# A nanobody on a helix-and-loop surface of IQGAP1

The surface that this nanobody covered on the Ras GTPase-activating-like protein IQGAP1 was built from helices and adjoining loops. Methionine, alanine, proline and aromatic side chains offered nonpolar contact among charged glutamates and arginines.

Target sequence: MCCLFELLGLAAVTRINAAIRMGNSEKTMAEMMNPEAQLPEVYAFAADLYQKELATLQQQSHDGNLTHLELSVAVEMFSSVALINRALDSGDVSTVWKQ

Starting nanobody: QVQLVESGGGLVQPGGSLRLSCAASGFTSSIKYMAWFRQAPGKEREGVSWLHTEKGFTTYVDSVKDRFTISRHNANNTVYLQMNMLKPEDTAIYYCAASISEASSTKAEKYDYWGQGTQVTVSS

Predicted complex (target, then binder):
């Protein structure tokens, strides 16, 4: 059970890194959502943000691969950014007028 | 009211194919995700496939990848699961589920709307 689970997790991380290199934001989203990847929640409206920022981090890595920990931390951070950006685009217009 | 209605289950031999359908109606909010889950007797419910309705991207649990295809009818909230190369271990009740949440989730507890289930039996 645990050995199979770890092998599935390694394969998921490998597929995510490959998708990031391909530059396909939809493929990257699909691989990050895969339950074997065990990543924090992602937001589909921000697929391009994830692709852009993860590609930058991947290019800065030593071997061109992000680890599961690096992916998890990055996804959580970019998801927070995505929610803030969405709030600014759709919900904060009325509160901005009042300031 | 909100309904999800599955159809297309049945008995099929190993190596065969089935197509499941899920029709969604009565939603006042935009459905963001539609998904298929399955539950075999004595086992936990597991996710099978997920579709983001607006962006169209799809994901699959590894055990069904390349055999199952989730798709959506553009004109309505009907989702299909094409199941090819069926195996005895695919035998289960298949459930359609929907979420109106923007957050992606593959976990069953994150889905608020469920169909009644349709039985798929793969037996020689």
């Amino acid at each position: 059970m645990c050995c199979l689970f770890e092998l599935l997790g390694l394969a998921a991380v490998t597929r995510i890194n490959a998708a990031i290199r391909m530059g396909n934001s939809e493929k990257t989203m699909a691989e990050m959502m895969n339950p074997e990847a065990q990543l924090p929640e992602v937001y589909a409206f921000a697929a391009d943000l994830y692709q852009k920022e993860l590609a930058t981090l991947q290019q800065q890595s030593h071997d061109g691969n992000l680890t599961h920990l690096e992916l998890s931390v990055a996804v959580e951070m970019f998801s927070s950014v995505a929610l803030i950006n969405r709030a600014l685009d759709s919900g904060d217009v009325s509160t901005v007028w009042k300031q | 009211q909100v309904q999800l209605v599955e159809s297309g289950g049945g008995l099929v031999q190993p190596g065969g194919s089935l197509r499941l359908s899920c029709a969604a109606s009565g939603f006042t909010s935009s459905i963001k995700y539609m998904a298929w889950f399955r539950q075999a007797p004595g086992k936990e419910r597991e996710g099978v496939s997920w579709l983001h309705t607006e962006k169209g991207f799809t994901t699959y649990v590894d055990s069904v990848k390349d055999r199952f295809t989730i798709s959506r009818h553009n004109a309505n909230n009907t989702v299909y699961l094409q199941m090819n190369m069926l195996k005895p271990e695919d035998t289960a009740i298949y459930y359609c589920a929907a979420s109106i949440s923007e957050a992606s989730s593959t976990k069953a507890e994150k889905y608020d709307y469920w169909g009644q289930g349709t039985q798929v039996t793969v037996s020689s």

All structures were predictions, and every verdict on binding was computed from them rather than measured. Residues are numbered sequentially along each chain, not by an antibody scheme. Each mutant was made from the running best and compared with it.

## Mutant 1

With Lys55→Tyr/Thr58→Phe/Lys110→Arg, predicted binding was greatly improved, and this mutant became the running best. In CDR2, Lys55 had only grazed the target's Ala44 and Phe45, whereas tyrosine packed against both, plausibly because a flat ring suits that nonpolar patch. Phe58 remained peripheral, and Arg110 in CDR3 kept the lysine's salt bridge to target Glu41.

Elsewhere, the binder's Thr59 gained a hydrogen bond to target Asn34, while its Tyr33 drew away from target Met33 and framework salt bridges to target Arg15 and Glu31 were lost. No single substitution could be given the credit.

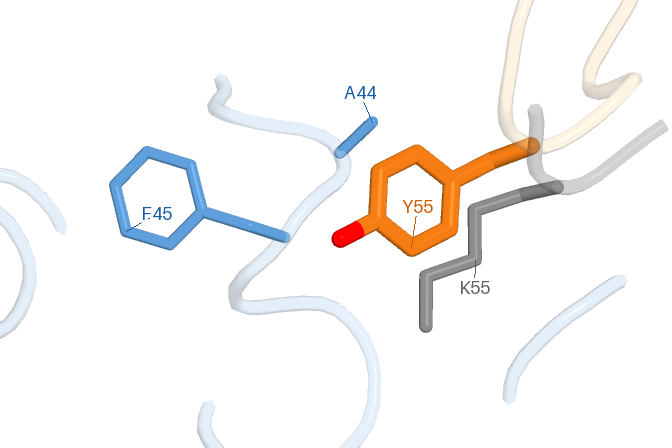
Lys55→Tyr beside target Ala44 and Phe45, with the old side chain gray, the new one orange and target residues blue. Only one of the repeated predictions is pictured each time, with dashes for its possible hydrogen bonds; a bond that most other predictions lack is treated as absent in the text.

## Mutant 2

Tyr33→Phe/Ala103→Pro was predicted to impair binding severely, and no reliable complex emerged. Tyr33 in CDR1 had lain at the fringe of the interface, while Ala103 in CDR3 had rested on target Glu41 and Tyr43. Proline may have distorted that loop, although the lost tyrosine hydroxyl could also have mattered.

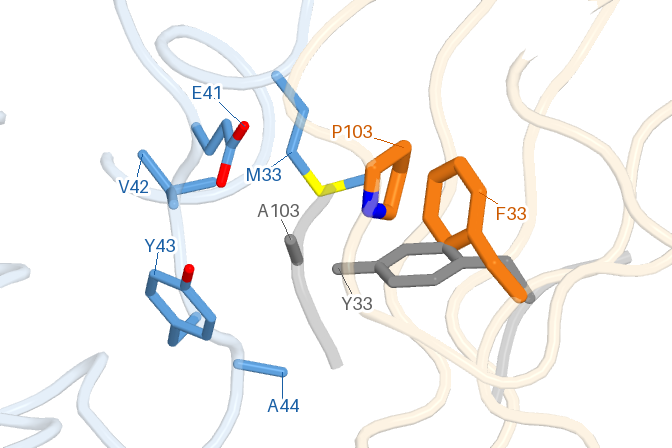
Ala103→Pro and Tyr33→Phe laid onto the earlier pose, near target Met33, Glu41, Val42, Tyr43 and Ala44.

## Mutant 3

Thr106→Ile proved far inferior by the score. Both side chains packed against target Pro35, so the direct contact did not explain the result. The binder's Asp62 regained its salt bridge to target Arg15, but Thr59 lost its hydrogen bond to target Asn34 and Glu102 left target Phe45. The larger side chain may have shifted the fit slightly.

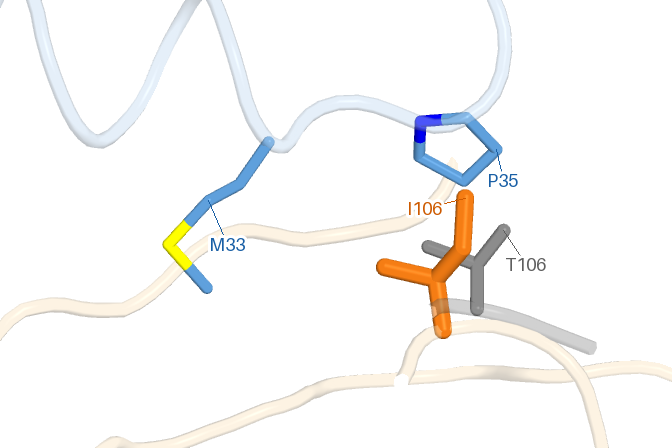
Thr106→Ile beside target Met33 and Pro35.

## Mutant 4

Phe57→Tyr was predicted to be helpful and became the running best. Like phenylalanine, this CDR2 tyrosine lay against the target's Glu26, Met29, Ala44 and Ala47. Its hydroxyl might suit the polar edge near the glutamate, but it formed no identified hydrogen bond. The salt bridge from binder Asp62 to target Arg15 returned, though it had also done so in mutant 3, leaving the gain largely unexplained.

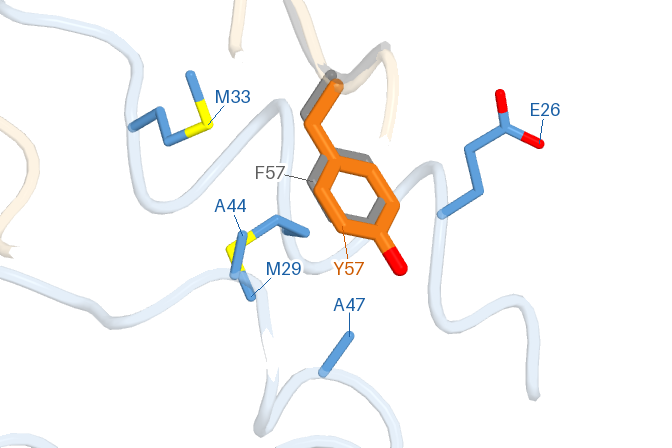
Phe57→Tyr among target Glu26, Met29, Met33, Ala44 and Ala47.

## Mutant 5

After Tyr57→Ile/Ala103→His/Ser104→His, predicted binding was sharply reduced, and the binder could not be placed with confidence. The substitutions removed the ring at 57 and enlarged two small CDR3 residues. Ser104 had hydrogen-bonded to the backbone of target Val42 through both its main chain and its hydroxyl. Any of these changes could have been responsible.

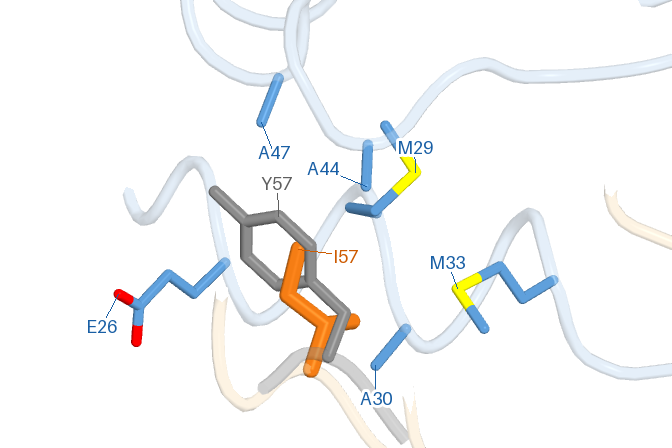
Tyr57→Ile near target Glu26, Met29, Ala44 and Ala47.

## Mutant 6

Tyr57→Ser was predicted to be very harmful, leaving the binding position uncertain. Serine retained a hydroxyl but was presumably too short to span the target surface from Met29 to Ala47 as the ring had.

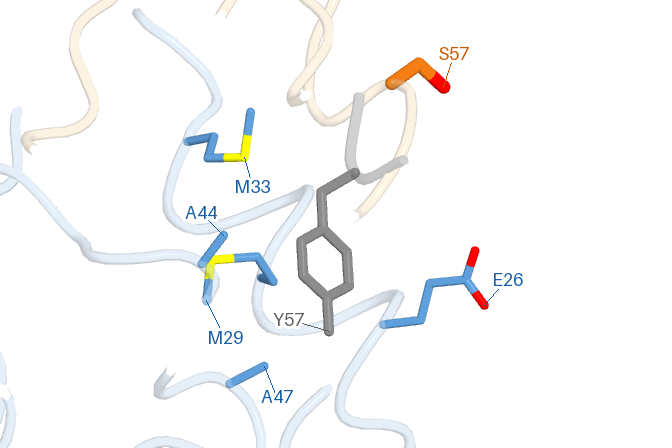
Tyr57→Ser laid onto the earlier pose, near target Glu26, Met29, Ala44 and Ala47.

## Mutant 7

Tyr57→Arg was much inferior by the score and gave no dependable model of the complex. Arginine could in principle have paired with target Glu26, but a flexible, charged chain was probably a poor replacement for a ring lying on methionine and alanines.

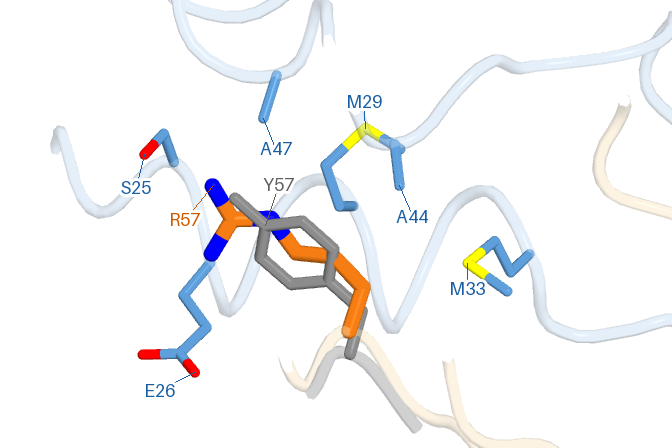
Tyr57→Arg near target Glu26, Met29, Ala44 and Ala47.

## Mutant 8

For Tyr55→Ala/Tyr57→Trp, predicted binding was greatly reduced, with no convincing docked arrangement. Alanine removed the ring that had covered target Ala44 and Phe45, and tryptophan may have been too broad for the neighbouring site. The two effects could not be separated.

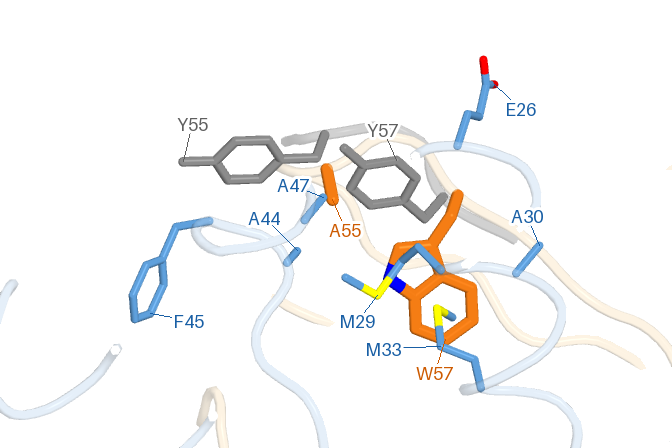
Tyr57→Trp and Tyr55→Ala laid onto the earlier pose, near target Glu26, Met29, Ala44, Phe45 and Ala47.

## Mutant 9

Phe58→Leu/Ser104→Leu was predicted to impair binding markedly. Residue 58 stayed marginal to the interface. Leu104 kept the main-chain hydrogen bond to target Val42 and reached target Met33, but could not replace the bond made by the serine hydroxyl. The binder's Thr59 also lost its bond to target Asn34. The added nonpolar contact apparently failed to offset these losses.

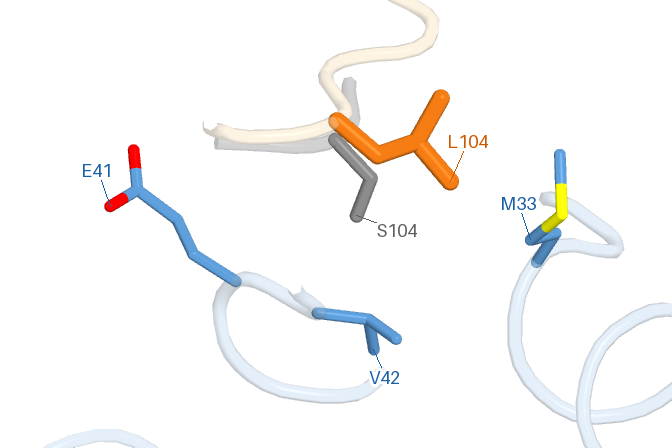
Ser104→Leu beside target Met33, Glu41 and Val42.

## Mutant 10

Tyr57→Arg/Thr59→Leu fell far behind by the score, and its placement was unreliable. Leucine lacked the hydroxyl with which Thr59 had bonded to target Asn34 and the backbone of Ala30. Because Arg57 alone had fared similarly, the cost of Leu59 remained unknown.

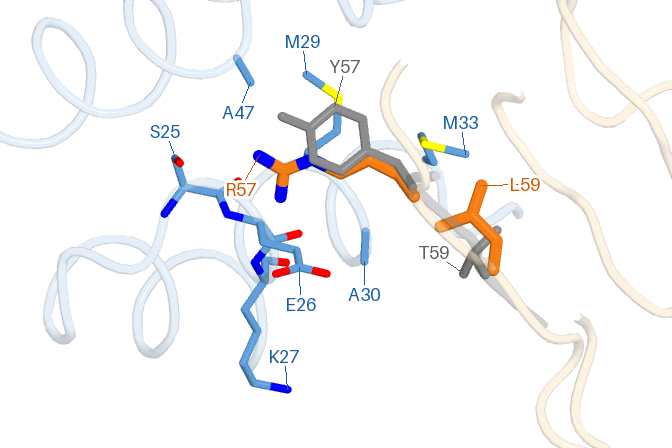
Tyr57→Arg and Thr59→Leu laid onto the earlier pose, near target Glu26, Met29, Ala30 and Met33.

## Mutant 11

His52→Arg/Ala103→Pro/Thr106→Ile was predicted to be highly harmful and yielded no trustworthy complex. Arginine put a long, charged chain where histidine had packed on target Ala44. However, Ile106 had already scored poorly alone and Pro103 in a pair, so arginine could not be singled out.

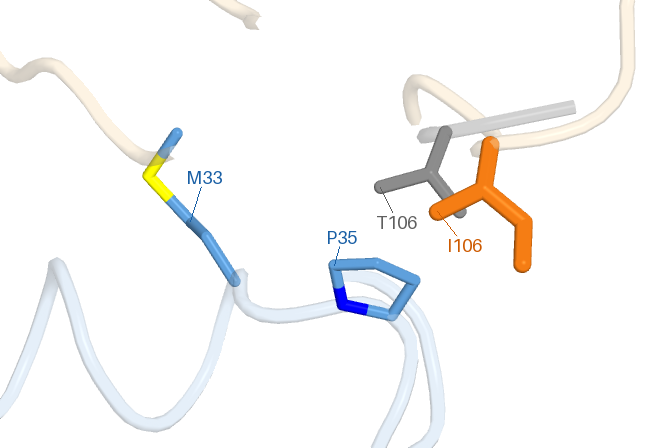
Thr106→Ile laid onto the earlier pose, beside target Met33 and Pro35.

## Mutant 12

With Tyr55→His/Tyr57→Phe/Ser104→Asn, predicted binding was strongly reduced and the orientation was left in doubt. Phe57 had been compatible with docking before. Suspicion therefore fell more on the smaller, more polar ring facing target Phe45, or on the amide replacing the hydroxyl beside target Val42.

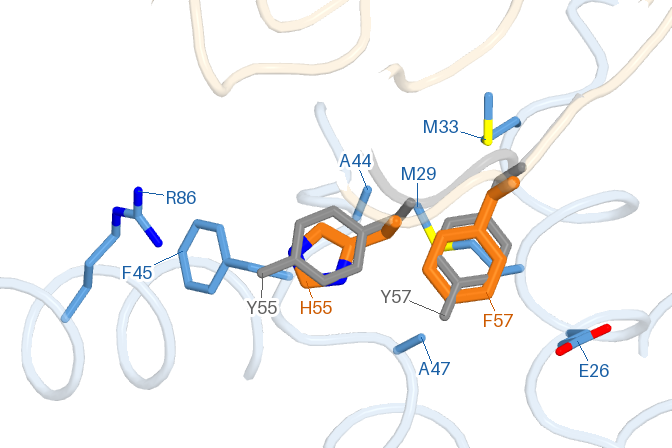
Tyr57→Phe and Tyr55→His near target Glu26, Met29, Ala44, Phe45 and Ala47.

## Mutant 13

Tyr57→His/Ser104→Ala/Thr106→Lys was predicted to impair binding heavily, and no credible fit was found. Histidine offered less nonpolar surface to target Met29, alanine lacked the hydroxyl that had bonded to target Val42, and lysine brought charge beside target Pro35. Each was a plausible liability.

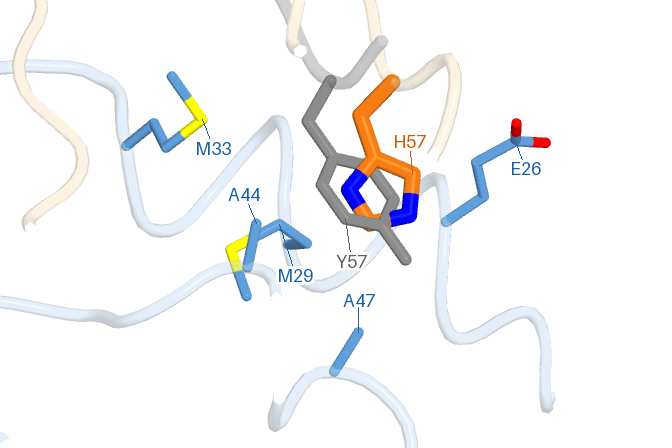
Tyr57→His near target Glu26, Met29, Ala44 and Ala47.

## Mutant 14

Ser104→Trp was far inferior by the score. The indole reached target Met29 and Met33, and the main-chain hydrogen bond to target Val42 survived, but the side-chain bond disappeared. As with leucine, extra packing seemed a poor exchange for a hydroxyl bonded to the target backbone.

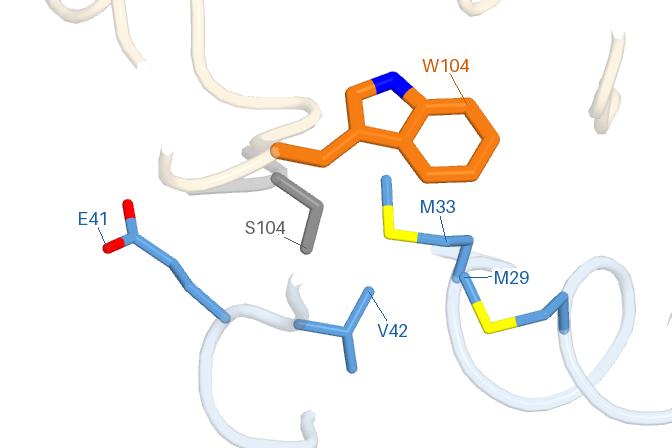
Ser104→Trp among target Met29, Met33, Glu41 and Val42.

## Mutant 15

Tyr55→Asn left predicted binding much reduced. Asparagine only skimmed target Ala44 and Phe45, as the original lysine had, and no other contact changed. This isolated substitution supported the inference that the patch favored coverage by a ring.

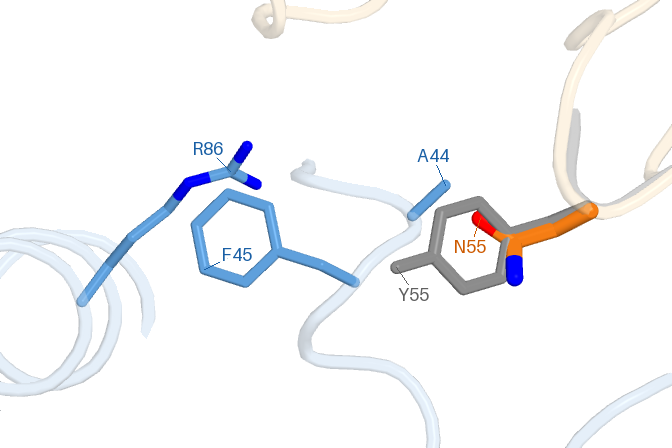
Tyr55→Asn near target Ala44, Phe45 and Arg86.

## Mutant 16

Tyr33→Trp/Ser104→Tyr was predicted to improve binding, and this mutant became the running best. Trp33 packed against target Met33 and Ala44, which the tyrosine had only brushed. Tyr104 kept the main-chain bond to target Val42, packed on Val42 and Met33, and hydrogen-bonded to the Met33 backbone. Unlike leucine or tryptophan at 104, it thus combined bulk with a side-chain hydrogen bond.

The gain came even though the binder's Thr59 and Tyr60 lost their bonds to target Asn34. Neither substitution was tested alone.

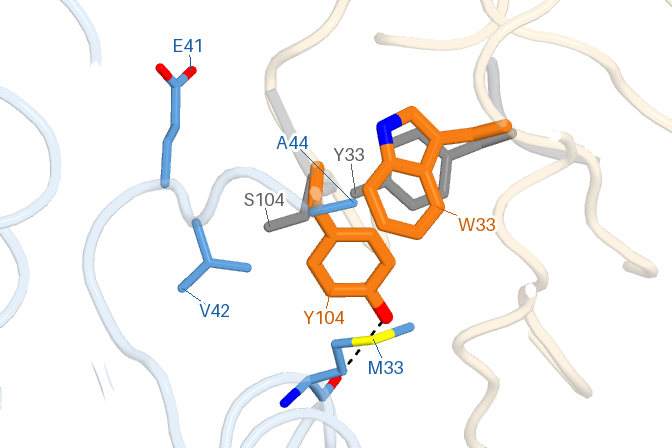
Ser104→Tyr and Tyr33→Trp around target Met33, Glu41, Val42 and Ala44.

## Mutant 17

Trp33→Asp/Tyr55→Phe/Tyr57→Phe was predicted to be severely harmful, and the modelled binder adopted a different position. Asp33 made no consistent target contact. Phe55 moved to target Leu10, Ala11 and Thr14, and Phe57 to target Thr14, Arg15 and Ala18. Replacing an indole with a carboxylate beside target Met33 may have unsettled the original site, although the lost hydroxyls could have contributed.

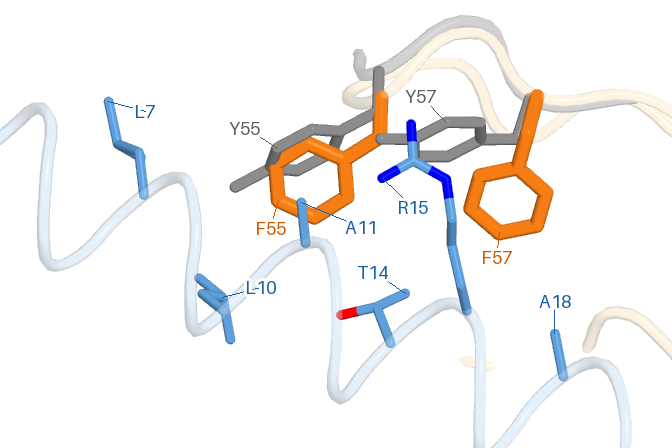
Tyr57→Phe and Tyr55→Phe, with the old binder laid onto the new pose, near target Leu10, Ala11, Thr14, Arg15 and Ala18.

## The resulting design

Mutant 16 was the best overall. It carried Tyr33→Trp/Lys55→Tyr/Phe57→Tyr/Thr58→Phe/Ser104→Tyr/Lys110→Arg, had a confidently predicted interface and was far superior to the start by the score.

Final nanobody: QVQLVESGGGLVQPGGSLRLSCAASGFTSSIKWMAWFRQAPGKEREGVSWLHTEYGYFTYVDSVKDRFTISRHNANNTVYLQMNMLKPEDTAIYYCAASISEAYSTKAERYDYWGQGTQVTVSS

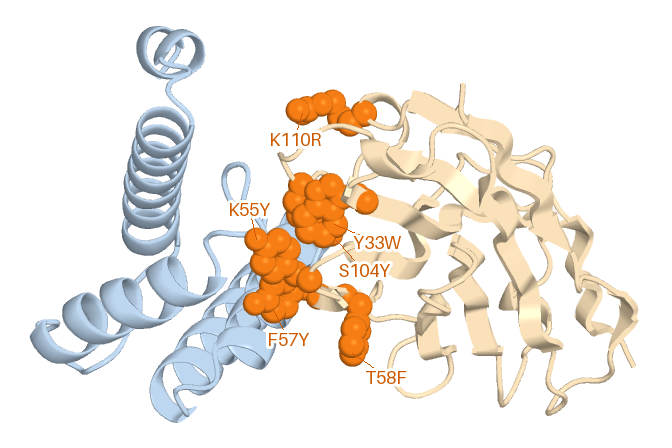
The final complex, with the target pale blue, the binder pale orange and side chains that differ from the start as orange spheres.

## What the target favored

The predictions favored aromatic cover of the target's nonpolar patches, most clearly by the binder's Tyr55 over Ala44 and Phe45 and its Tyr57 across Glu26, Met29, Ala44 and Ala47. Binder Trp33 and Tyr104 were favored as a pair around target Met33. At 104, serine and tyrosine both bonded to the target backbone through their side chains, suggesting that a well-placed hydroxyl mattered more than size.

Around this core, the binder retained Trp50 and Thr106 on target Pro35, His52 on target Ala44, a small Ala103 on target Tyr43, and Thr59 bonded to the backbone of target Ala30. Its Asp62, Glu102 and Arg110 paired with target Arg15, Arg86 and Glu41, respectively, though their individual value was untested.

The predictions argued against asparagine at binder position 55, serine or arginine at 57, isoleucine at 106, and bulk at 104 that gave up the side-chain hydrogen bond. Proline at 103 and aspartate at 33 were also suspect, but were seen only alongside other substitutions.